Scientist: The surface in question belongs to the signal recognition particle 19 kDa protein from Thermoplasmata archaeon, and a nanobody covers it. These are the two chains, and residue numbers simply count along each chain as shown, not in an antibody numbering scheme.
Target sequence: MVGARDGYFILYPQYFDSRISRGEGRRVPREMAVKRPNAIDVFHAAQTAGFDPELDPDSHHPAFWFHKAGRVLISIDNVDGTKAGLIRVIARYMKK
Starting nanobody: QVQLQESGGGLVQAGGSLRLSCAASGSTLNDYVVGWYRQAPGKQRELVAVIYEGFTNKADSVKGRFTISRDNAKNTVYLQMDSLRPEDTAVYYCNALHILDPDGDYWGQGTQVTVSS

Modelled complex:
Amino acid sequence: MVGARDGYFILYPQYFDSRISRGEGRRVPREMAVKRPNAIDVFHAAQTAGFDPELDPDSHHPAFWFHKAGRVLISIDNVDGTKAGLIRVIARYMKK
Amino acid sequence: QVQLQESGGGLVQAGGSLRLSCAASGSTLNDYVVGWYRQAPGKQRELVAVIYEGFTNKADSVKGRFTISRDNAKNTVYLQMDSLRPEDTAVYYCNALHILDPDGDYWGQGTQVTVSS
């Protein structure tokens, strides 16, 4: 995990976007993804799944530096597992 | 389709421990996000803990006291509850959300946990 103080997993909407390739930033299989996700969608899914998310609406994914789509922060202190597992759980709650 | 059977509830004194089991049949839990929820009388159902593969999450109110785990060979998810408090008294429910199918949302019938002072 992050070795300093409070660490966060950073989640970008592109991780969950069925319209883009893995090379463009998708991090779940297409069947787990959704159309046109935004940071608010990710935030709500994380809340519903019991995480304590923080919304950062003015940031952008490094691979899409020209798209300011926002991001969600989830404290590592509240999560026991990998970022990949977290992403898949949030993807499932985005489909509700 | 998956069918869920909770067990392991009962009456216990404050400071004690219980282990709840959620046994699944009809389908493997490998493809599900499994959660424990609880509902005390007059209150809304609340999330207690979630497990998917090796990933887990827990509500703040039970952090450090409850542990969720999975035994894939037995197709069973457990909730180990330690240092129990009277406010943990509730009906505990197992929920399974199929990772791909949005309609795949299944619940057990619940098991009562009562913690006396």
């Amino acid at each position: 995990m992050v070795g300093a103080r409070d660490g966060y997993f950073i989640l970008y909407p592109q991780y969950f976007d069925s319209r883009i390739s893995r090379g463009e930033g998708r991090r779940v299989p297409r069947e787990m993804a959704v159309k046109r996700p935004n940071a608010i969608d990710v935030f709500h899914a994380a809340q519903t799944a019991g995480f304590d998310p923080e919304l950062d609406p003015d940031s952008h994914h490094p691979a899409f530096w020209f798209h300011k789509a926002g991001r969600v922060l989830i404290s590592i202190d509240n999560v026991d597992g990998t970022k990949a597992g977290l992403i898949r759980v949030i993807a499932r709650y985005m489909k509700k | 389709q998956v069918q869920l059977q909770e067990s392991g509830g009962g009456l216990v004194q404050a400071g004690g421990s219980l282990r709840l089991s959620c046994a699944a049949s009809g389908s493997t839990l490998n493809d599900y996000v499994v959660g424990w929820y609880r509902q005390a009388p007059g209150k809304q159902r609340e999330l207690v803990a979630v497990i998917y593969e090796g990933f887990t999450n827990k509500a703040d109110s039970v952090k450090g006291r409850f542990t969720i785990s999975r035994d894939n060979a037995k197709n069973t998810v457990y909730l180990q509850m330690d240092s129990l408090r009277p406010e943990d008294t509730a009906v505990y429910y197992c929920n399974a959300l199929h990772i791909l199918d949005p309609d795949g949302d299944y619940w057990g019938q619940g098991t009562q946990v009562t913690v006396s002072s």
What does the covered surface look like?

Colleague: It is a mixed patch. One helix offers the target's Arg88, Val89, Arg92 and Tyr93, with Gly85 and Leu86 near its start. Glu31 and Met32 sit on another helix, and loops add Phe51, Val79 and Asp80. So there are greasy spots, positive charges and exposed backbone. The nanobody's CDR2 lies over the loops and the near end of the helix, while CDR3 reaches Arg92, Met32 and Glu31. Everything here about structure or binding is inferred by computation; none of it has been observed in an experiment.

Scientist: Take CDR1 first. The binder's Val33 packs against the target's Val89 and Arg92. What does Val33→Ile do?

Colleague: This variant is expected to be a stronger binder than the start, so Ile33 is carried forward. It keeps both contacts, and the likely reason is that a slightly larger greasy side chain fills the space beside Val89 better. The surroundings shift too: Tyr37 loses its hydrogen bond to the target's Tyr93 and Lys63 loses one to the backbone of Asp77, while Leu47 gains contact with Gly50 and Asn57 with Val79.

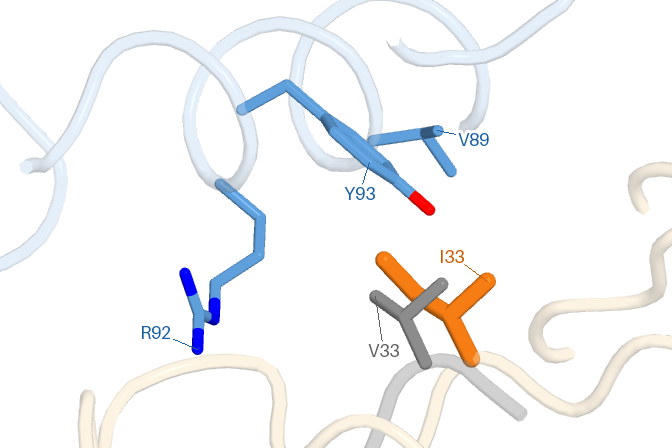
Val33→Ile on the binder, with the old side chain in gray, the new one in orange and the target's Val89, Arg92 and Tyr93 in blue. In every panel, a dashed line is a polar contact in that particular model; the text counts only contacts that most of the models share.

Scientist: Now CDR3. Leu100 of the binder rests on the target's Glu31 and Met32. How does Leu100→Tyr fare?

Colleague: It underperforms the working design in silico, so Leu100 stays. Tyr100 still rests on Glu31 and Met32, and Pro102 even gains a backbone hydrogen bond to Arg92, though Asn57 drops its contact with Val79. The contacts don't really explain the result; a bulkier, more polar side chain may simply suit this spot less well.

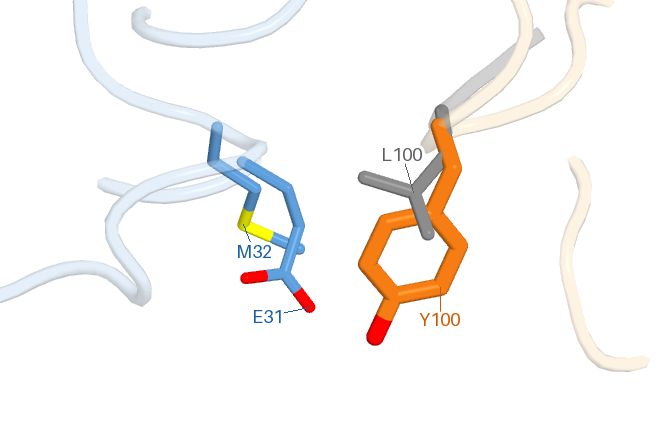
Leu100→Tyr on the binder, shown with the target's Glu31 and Met32.

Scientist: Val50, at the start of CDR2, has no steady contact with the target. What about Val50→Phe?

Colleague: That replacement is predicted to boost binding, and Phe50 joins Ile33 in the working design. The new ring packs on the target's Phe51 and Val89, where valine reaches neither. An inference that fits is that a large aromatic side chain turns an idle position into a greasy contact. Nearby, Phe55 trades its contact with Val89 for one with Gly81.

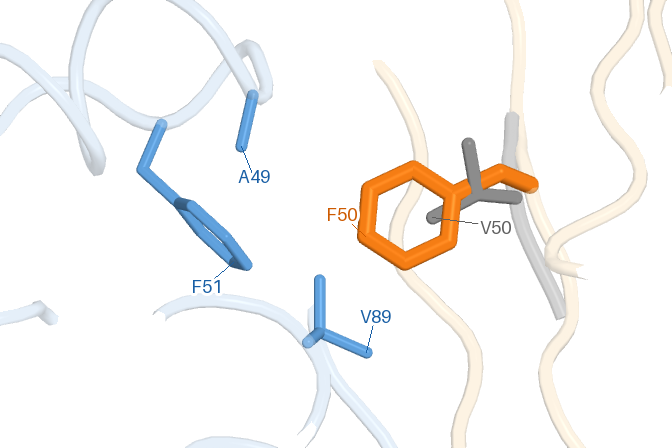
Val50→Phe on the binder, shown with the target's Ala49, Phe51 and Val89.

Scientist: Back in CDR3, Ile99 makes only light contact with the target's Met32, Arg88, Val89 and Arg92. Does Ile99→Pro change much?

Colleague: Yes: it is predicted to be highly damaging, and Ile99 is retained. The model doesn't place Pro99 reliably enough for its contacts to be read. Proline restricts the backbone, which could disturb the loop, but that remains a guess.

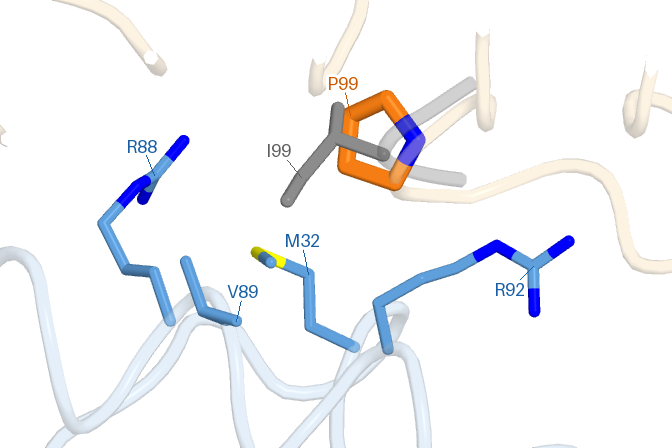
Ile99→Pro on the binder, shown with the target's Met32, Arg88, Val89 and Arg92.

Scientist: Phe50 now packs on the target's Phe51 and Val89. What if the ring system grows, with Phe50→Trp?

Colleague: This variant scores far below the working design, so Phe50 stays. On paper Trp50 looks well connected: it keeps both contacts, and its side chain adds a hydrogen bond to the backbone of the target's Ala49. Asn57 gains hydrogen bonds to the loop backbone as well. However, Thr56 loses its backbone pairing with Asp80. Tryptophan may be too big for the space, pushing CDR2 out of its preferred position.

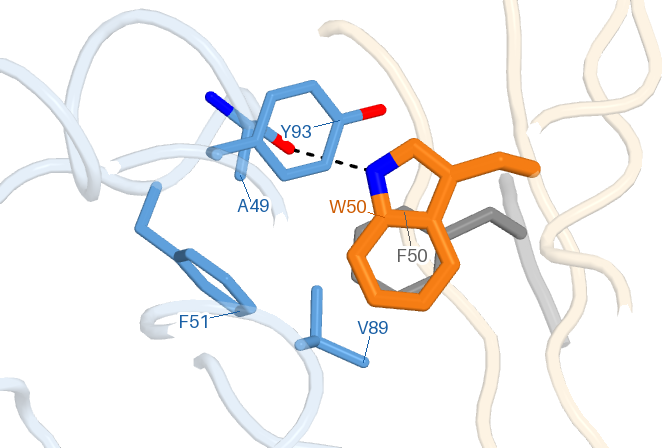
Phe50→Trp on the binder, shown with the target's Ala49, Phe51, Val89 and Tyr93.

Scientist: Phe55, further along CDR2, packs on five target residues: Phe51, Val79, Gly81, Gly85 and Leu86. What happens with Phe55→Thr?

Colleague: It is expected to be a much weaker binder, and Phe55 remains. Thr55 only brushes its neighbors on the target, among them Val79, Gly81 and Leu86, and its contact with Phe51 is gone. A small, partly polar side chain probably can't replace the greasy surface of the ring. A new hydrogen bond from Asn57 to the backbone of Gly50 doesn't make up for it.

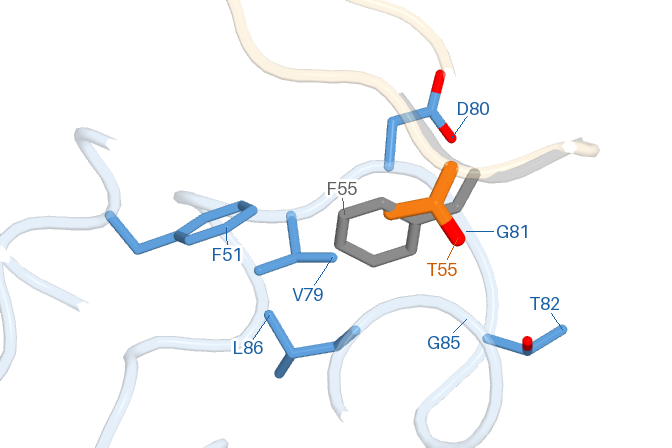
Phe55→Thr on the binder, shown with the target's Phe51, Val79, Asp80, Gly81, Thr82, Gly85 and Leu86.

Scientist: Ile99 again, with its light touch on Met32, Arg88, Val89 and Arg92. Could an aromatic do more there, as in Ile99→Phe?

Colleague: By prediction it does harm, and a lot of it; the working design keeps Ile99. Phe99 actually packs more firmly, on Met32, Arg88 and Arg92, and its backbone hydrogen-bonds to Arg92. More contact clearly isn't the same as a better predicted fit. The ring is perhaps too large for this part of the interface.

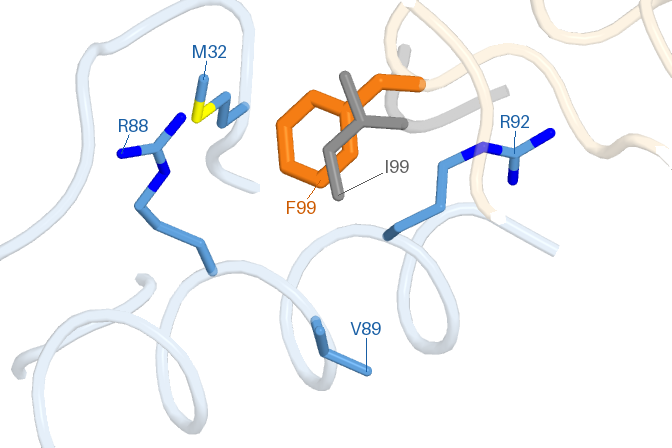
Ile99→Phe on the binder, shown with the target's Met32, Arg88, Val89 and Arg92.

Scientist: Tyr52 in CDR2 packs on the target's Val89. How about Tyr52→Ser?

Colleague: The replacement is predicted to diminish binding severely, so Tyr52 is kept. Ser52 is left with only a glancing contact with Val89. The simplest reading is that losing a broad aromatic side chain costs most of the packing at this position.

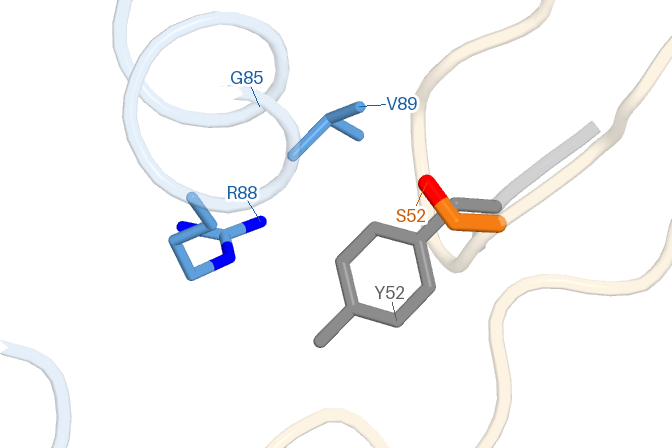
Tyr52→Ser on the binder, shown with the target's Gly85, Arg88 and Val89.

Scientist: Gly54 sits in the same loop, just grazing the target's Asp80 and Gly81. What does Gly54→Pro do?

Colleague: It falls far below the working design in the predictions, and Gly54 stays. Pro54 comes near Asp80 alone. So little contact is at stake that it can't account for such a large drop. Swapping the most flexible residue for the most rigid one may distort CDR2.

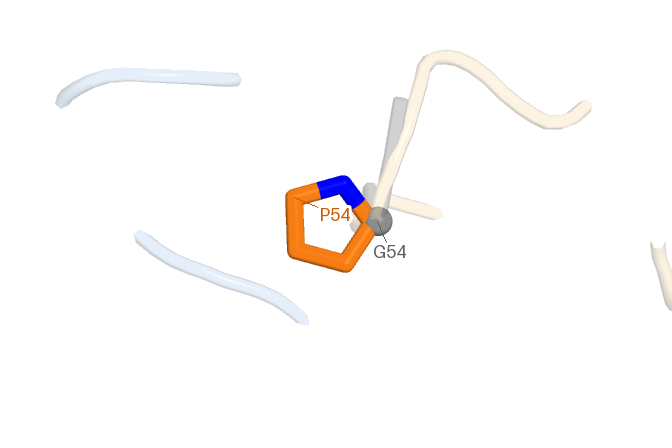
Gly54→Pro on the binder, with no target residue close enough to be drawn.

Scientist: Asn57, near the end of CDR2, packs on the target's Phe51 and Val79. What about Asn57→Phe?

Colleague: This one outperforms the working design in silico, so Phe57 is carried forward with Ile33 and Phe50. Phe57 keeps Phe51 and Val79 and also reaches Gly50 and Asn78. Exchanging a polar side chain for a large aromatic one plausibly suits this partly greasy loop surface. Beside it, the backbone of Lys58 gains a hydrogen bond to Asn78, and Lys63 packs on the same residue.

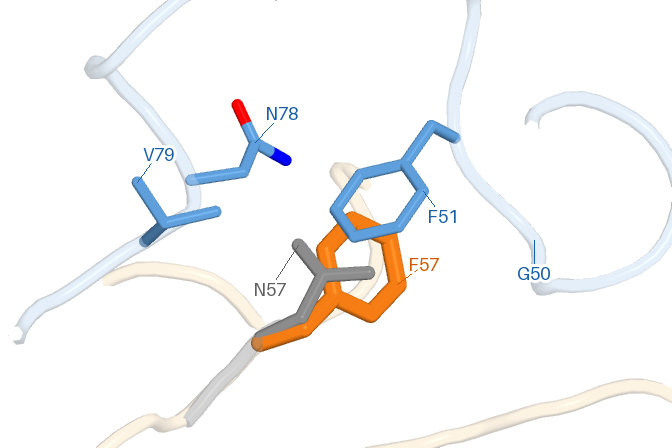
Asn57→Phe on the binder, shown with the target's Gly50, Phe51, Asn78 and Val79.

Scientist: Phe55 still covers Phe51, Val79, Gly81, Gly85 and Leu86. Histidine is also a ring, so how does Phe55→His do?

Colleague: It is predicted to be badly damaging, and Phe55 holds its place. His55 packs on Gly81, Thr82 and Gly85, and its side chain hydrogen-bonds to the backbone of Thr82, but it loses Phe51, Val79 and Leu86. Glu53 also forms a salt bridge with Arg88. Those polar gains don't appear to repay the lost greasy contacts, which suggests that a ring alone isn't enough here.

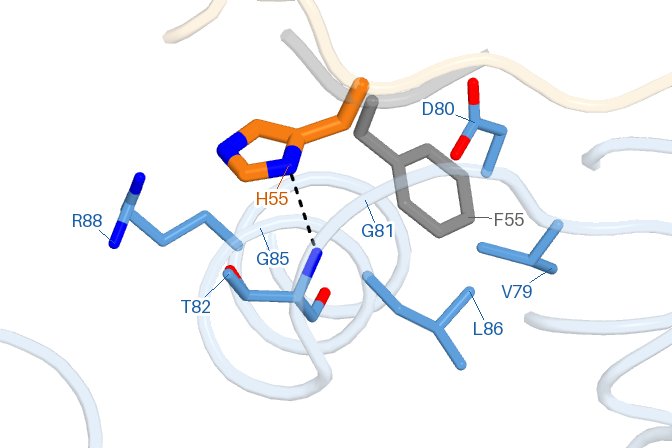
Phe55→His on the binder, shown with the target's Val79, Asp80, Gly81, Thr82, Gly85, Leu86 and Arg88.

Scientist: Ile33 packs on Val89 and Arg92. With a positive charge that close, what does Ile33→Asp give?

Colleague: A much weaker binder, according to the predictions, so Ile33 stays. No reliable placement emerges for Asp33, so its contacts can't be described. A small charged side chain is a poor match for greasy Val89, and the nearby arginine evidently doesn't compensate.

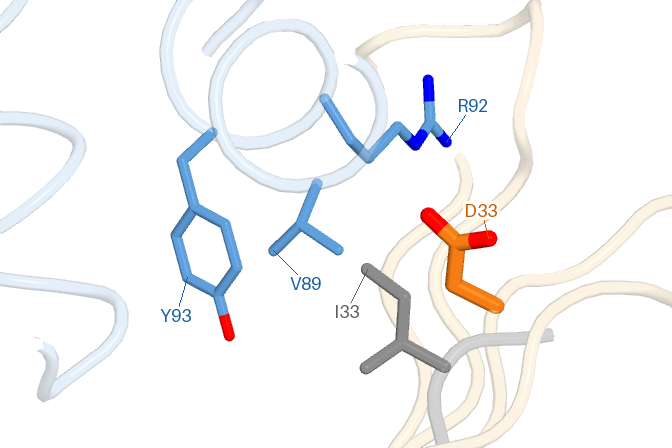
Ile33→Asp on the binder, shown with the target's Val89, Arg92 and Tyr93.

Scientist: Tyr52 now packs on both Arg88 and Val89 of the target. What if the side chain is removed altogether, with Tyr52→Gly?

Colleague: The variant scores far below the working design, and Tyr52 is retained. Gly52 has no steady contact with the target, and the effects spread: Phe55 loses Gly81 and Phe57 loses Val79. New backbone hydrogen bonds from Glu53 and Gly54 don't offset this. As with serine, the missing aromatic bulk is the likely cause.

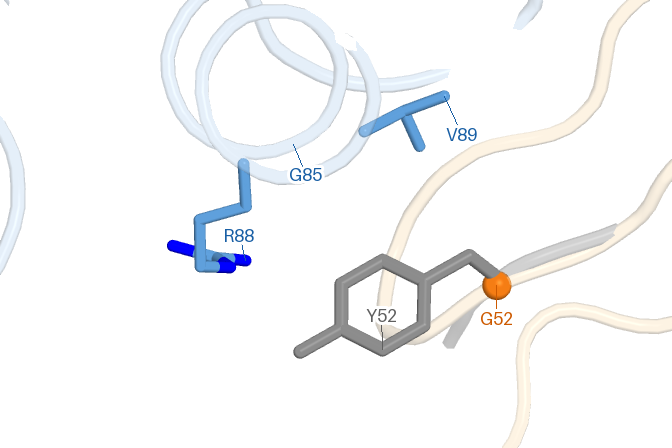
Tyr52→Gly on the binder, shown with the target's Gly85, Arg88 and Val89.

Scientist: In CDR3, Leu97 packs on the target's Arg92 and Tyr93. And Leu97→Phe?

Colleague: It is predicted to be tolerated, with no real change in rank, so Leu97 stays. Phe97 packs on the same two residues, and Glu53 picks up a salt bridge with Arg88. Either greasy side chain seems able to cover this spot.

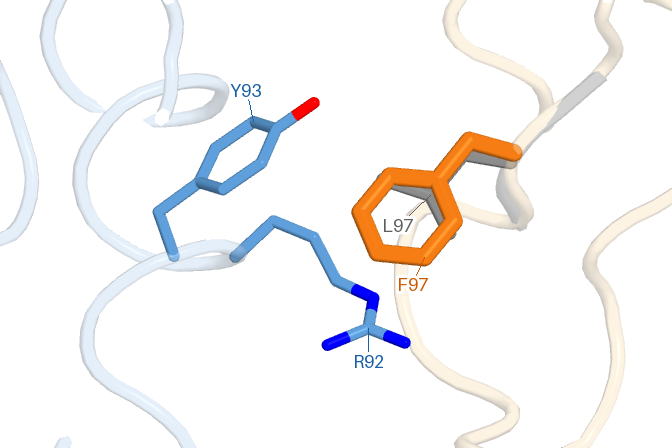
Leu97→Phe on the binder, shown with the target's Arg92 and Tyr93.

Scientist: Phe57 packs on Gly50, Phe51, Asn78 and Val79. Does a hydroxyl matter there, as in Phe57→Tyr?

Colleague: Hardly, by these predictions: the variant ranks level with the working design, which keeps Phe57. Tyr57 holds all four contacts and adds a side-chain hydrogen bond to the backbone of Gly50. The shared aromatic ring probably does most of the work.

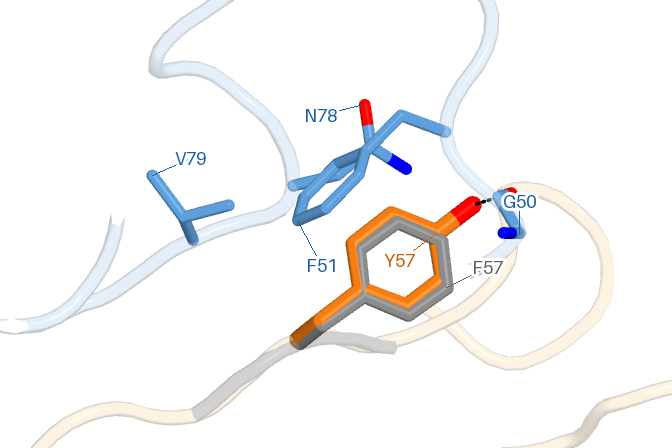
Phe57→Tyr on the binder, shown with the target's Gly50, Phe51, Asn78 and Val79.

Scientist: Ile99 now packs on the target's Met32. What about a slightly smaller side chain, Ile99→Val?

Colleague: Binding is predicted to stay about the same, and Ile99 remains. Val99 packs on Met32 just as isoleucine does. The two are close in shape and equally greasy, which probably explains the tie.

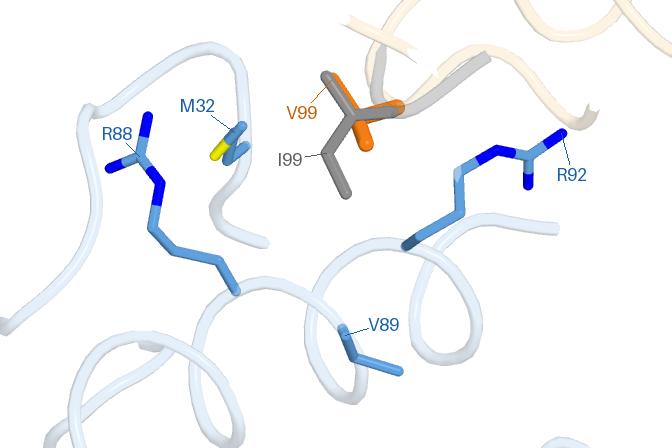
Ile99→Val on the binder, shown with the target's Met32, Arg88, Val89 and Arg92.

Scientist: Thr56 in CDR2 pairs backbone to backbone with the target's Asp80. What does Thr56→Val do?

Colleague: Nothing notable: it is expected to bind about as well as the working design, where Thr56 is kept. Val56 makes the same backbone hydrogen bond. Since the side chain takes no part in it, losing the hydroxyl plausibly costs little.

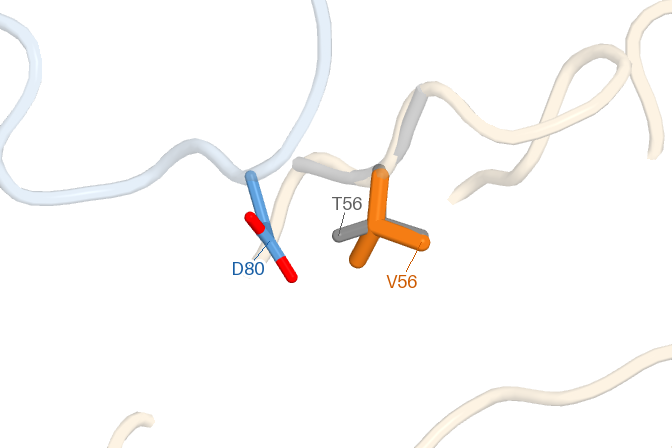
Thr56→Val on the binder, shown with the target's Asp80.

Scientist: Lys58 also works through its backbone, hydrogen-bonding to both the backbone and the side chain of the target's Asn78. How does Lys58→Met compare?

Colleague: It comes out even with the working design, so Lys58 stays. Met58 keeps both hydrogen bonds. The lysine's charge seems to matter little here, as the recorded contacts come from the backbone.

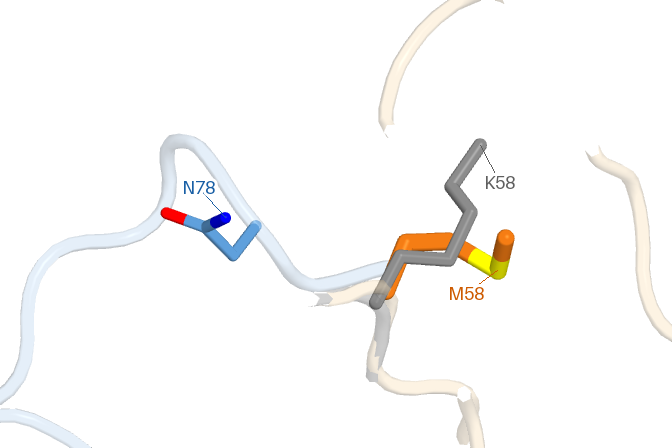
Lys58→Met on the binder, shown with the target's Asn78.

Scientist: Which design stands as the overall best, then?

Colleague: The one carrying Val33→Ile/Val50→Phe/Asn57→Phe. It is predicted to be a far stronger binder than the start, and its modelled interface is confident.
Best design: QVQLQESGGGLVQAGGSLRLSCAASGSTLNDYIVGWYRQAPGKQRELVAFIYEGFTFKADSVKGRFTISRDNAKNTVYLQMDSLRPEDTAVYYCNALHILDPDGDYWGQGTQVTVSS

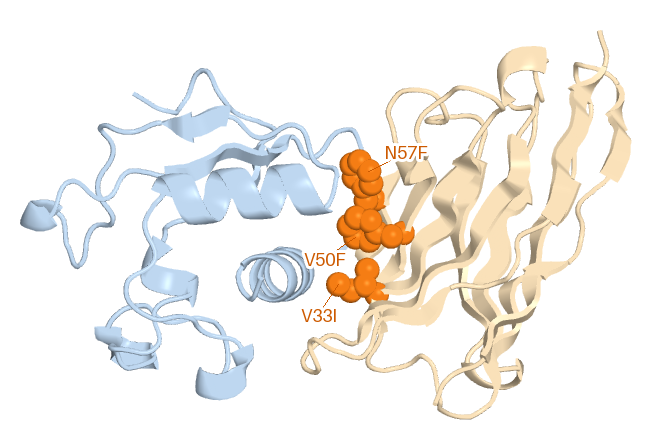
The whole final complex, with the target in pale blue, the binder in pale orange and the side chains that differ from the start as orange spheres.

Scientist: So what does this target want from a binder?

Colleague: The predictions favor a greasy, largely aromatic CDR2. Position 50 wants phenylalanine: valine does less, and tryptophan seems too much. Position 52 needs tyrosine's bulk over Arg88 and Val89, since serine and glycine both fall far behind. Position 55 needs phenylalanine across Phe51, Val79 and Leu86; threonine and histidine both fail there in silico. Position 57 favors an aromatic, either phenylalanine or tyrosine, against the loop.

Around that core, position 33 favors isoleucine beside Val89 and Arg92, and aspartate is best avoided. In CDR3, position 99 accepts isoleucine or valine near Met32, but not phenylalanine or proline. Position 97 takes leucine or phenylalanine, and position 100 prefers leucine to tyrosine. Gly54 is best left alone, at least where proline is the alternative. Positions 56 and 58 contribute through their backbones, so their side chains look freer to vary, though only one replacement is tried at each.

The broader caution is that added contacts or hydrogen bonds don't guarantee a better prediction: Phe50→Trp, Ile99→Phe and Phe55→His all gain some and still rank far lower. Here, the size and greasiness of the side chain seem to count for more.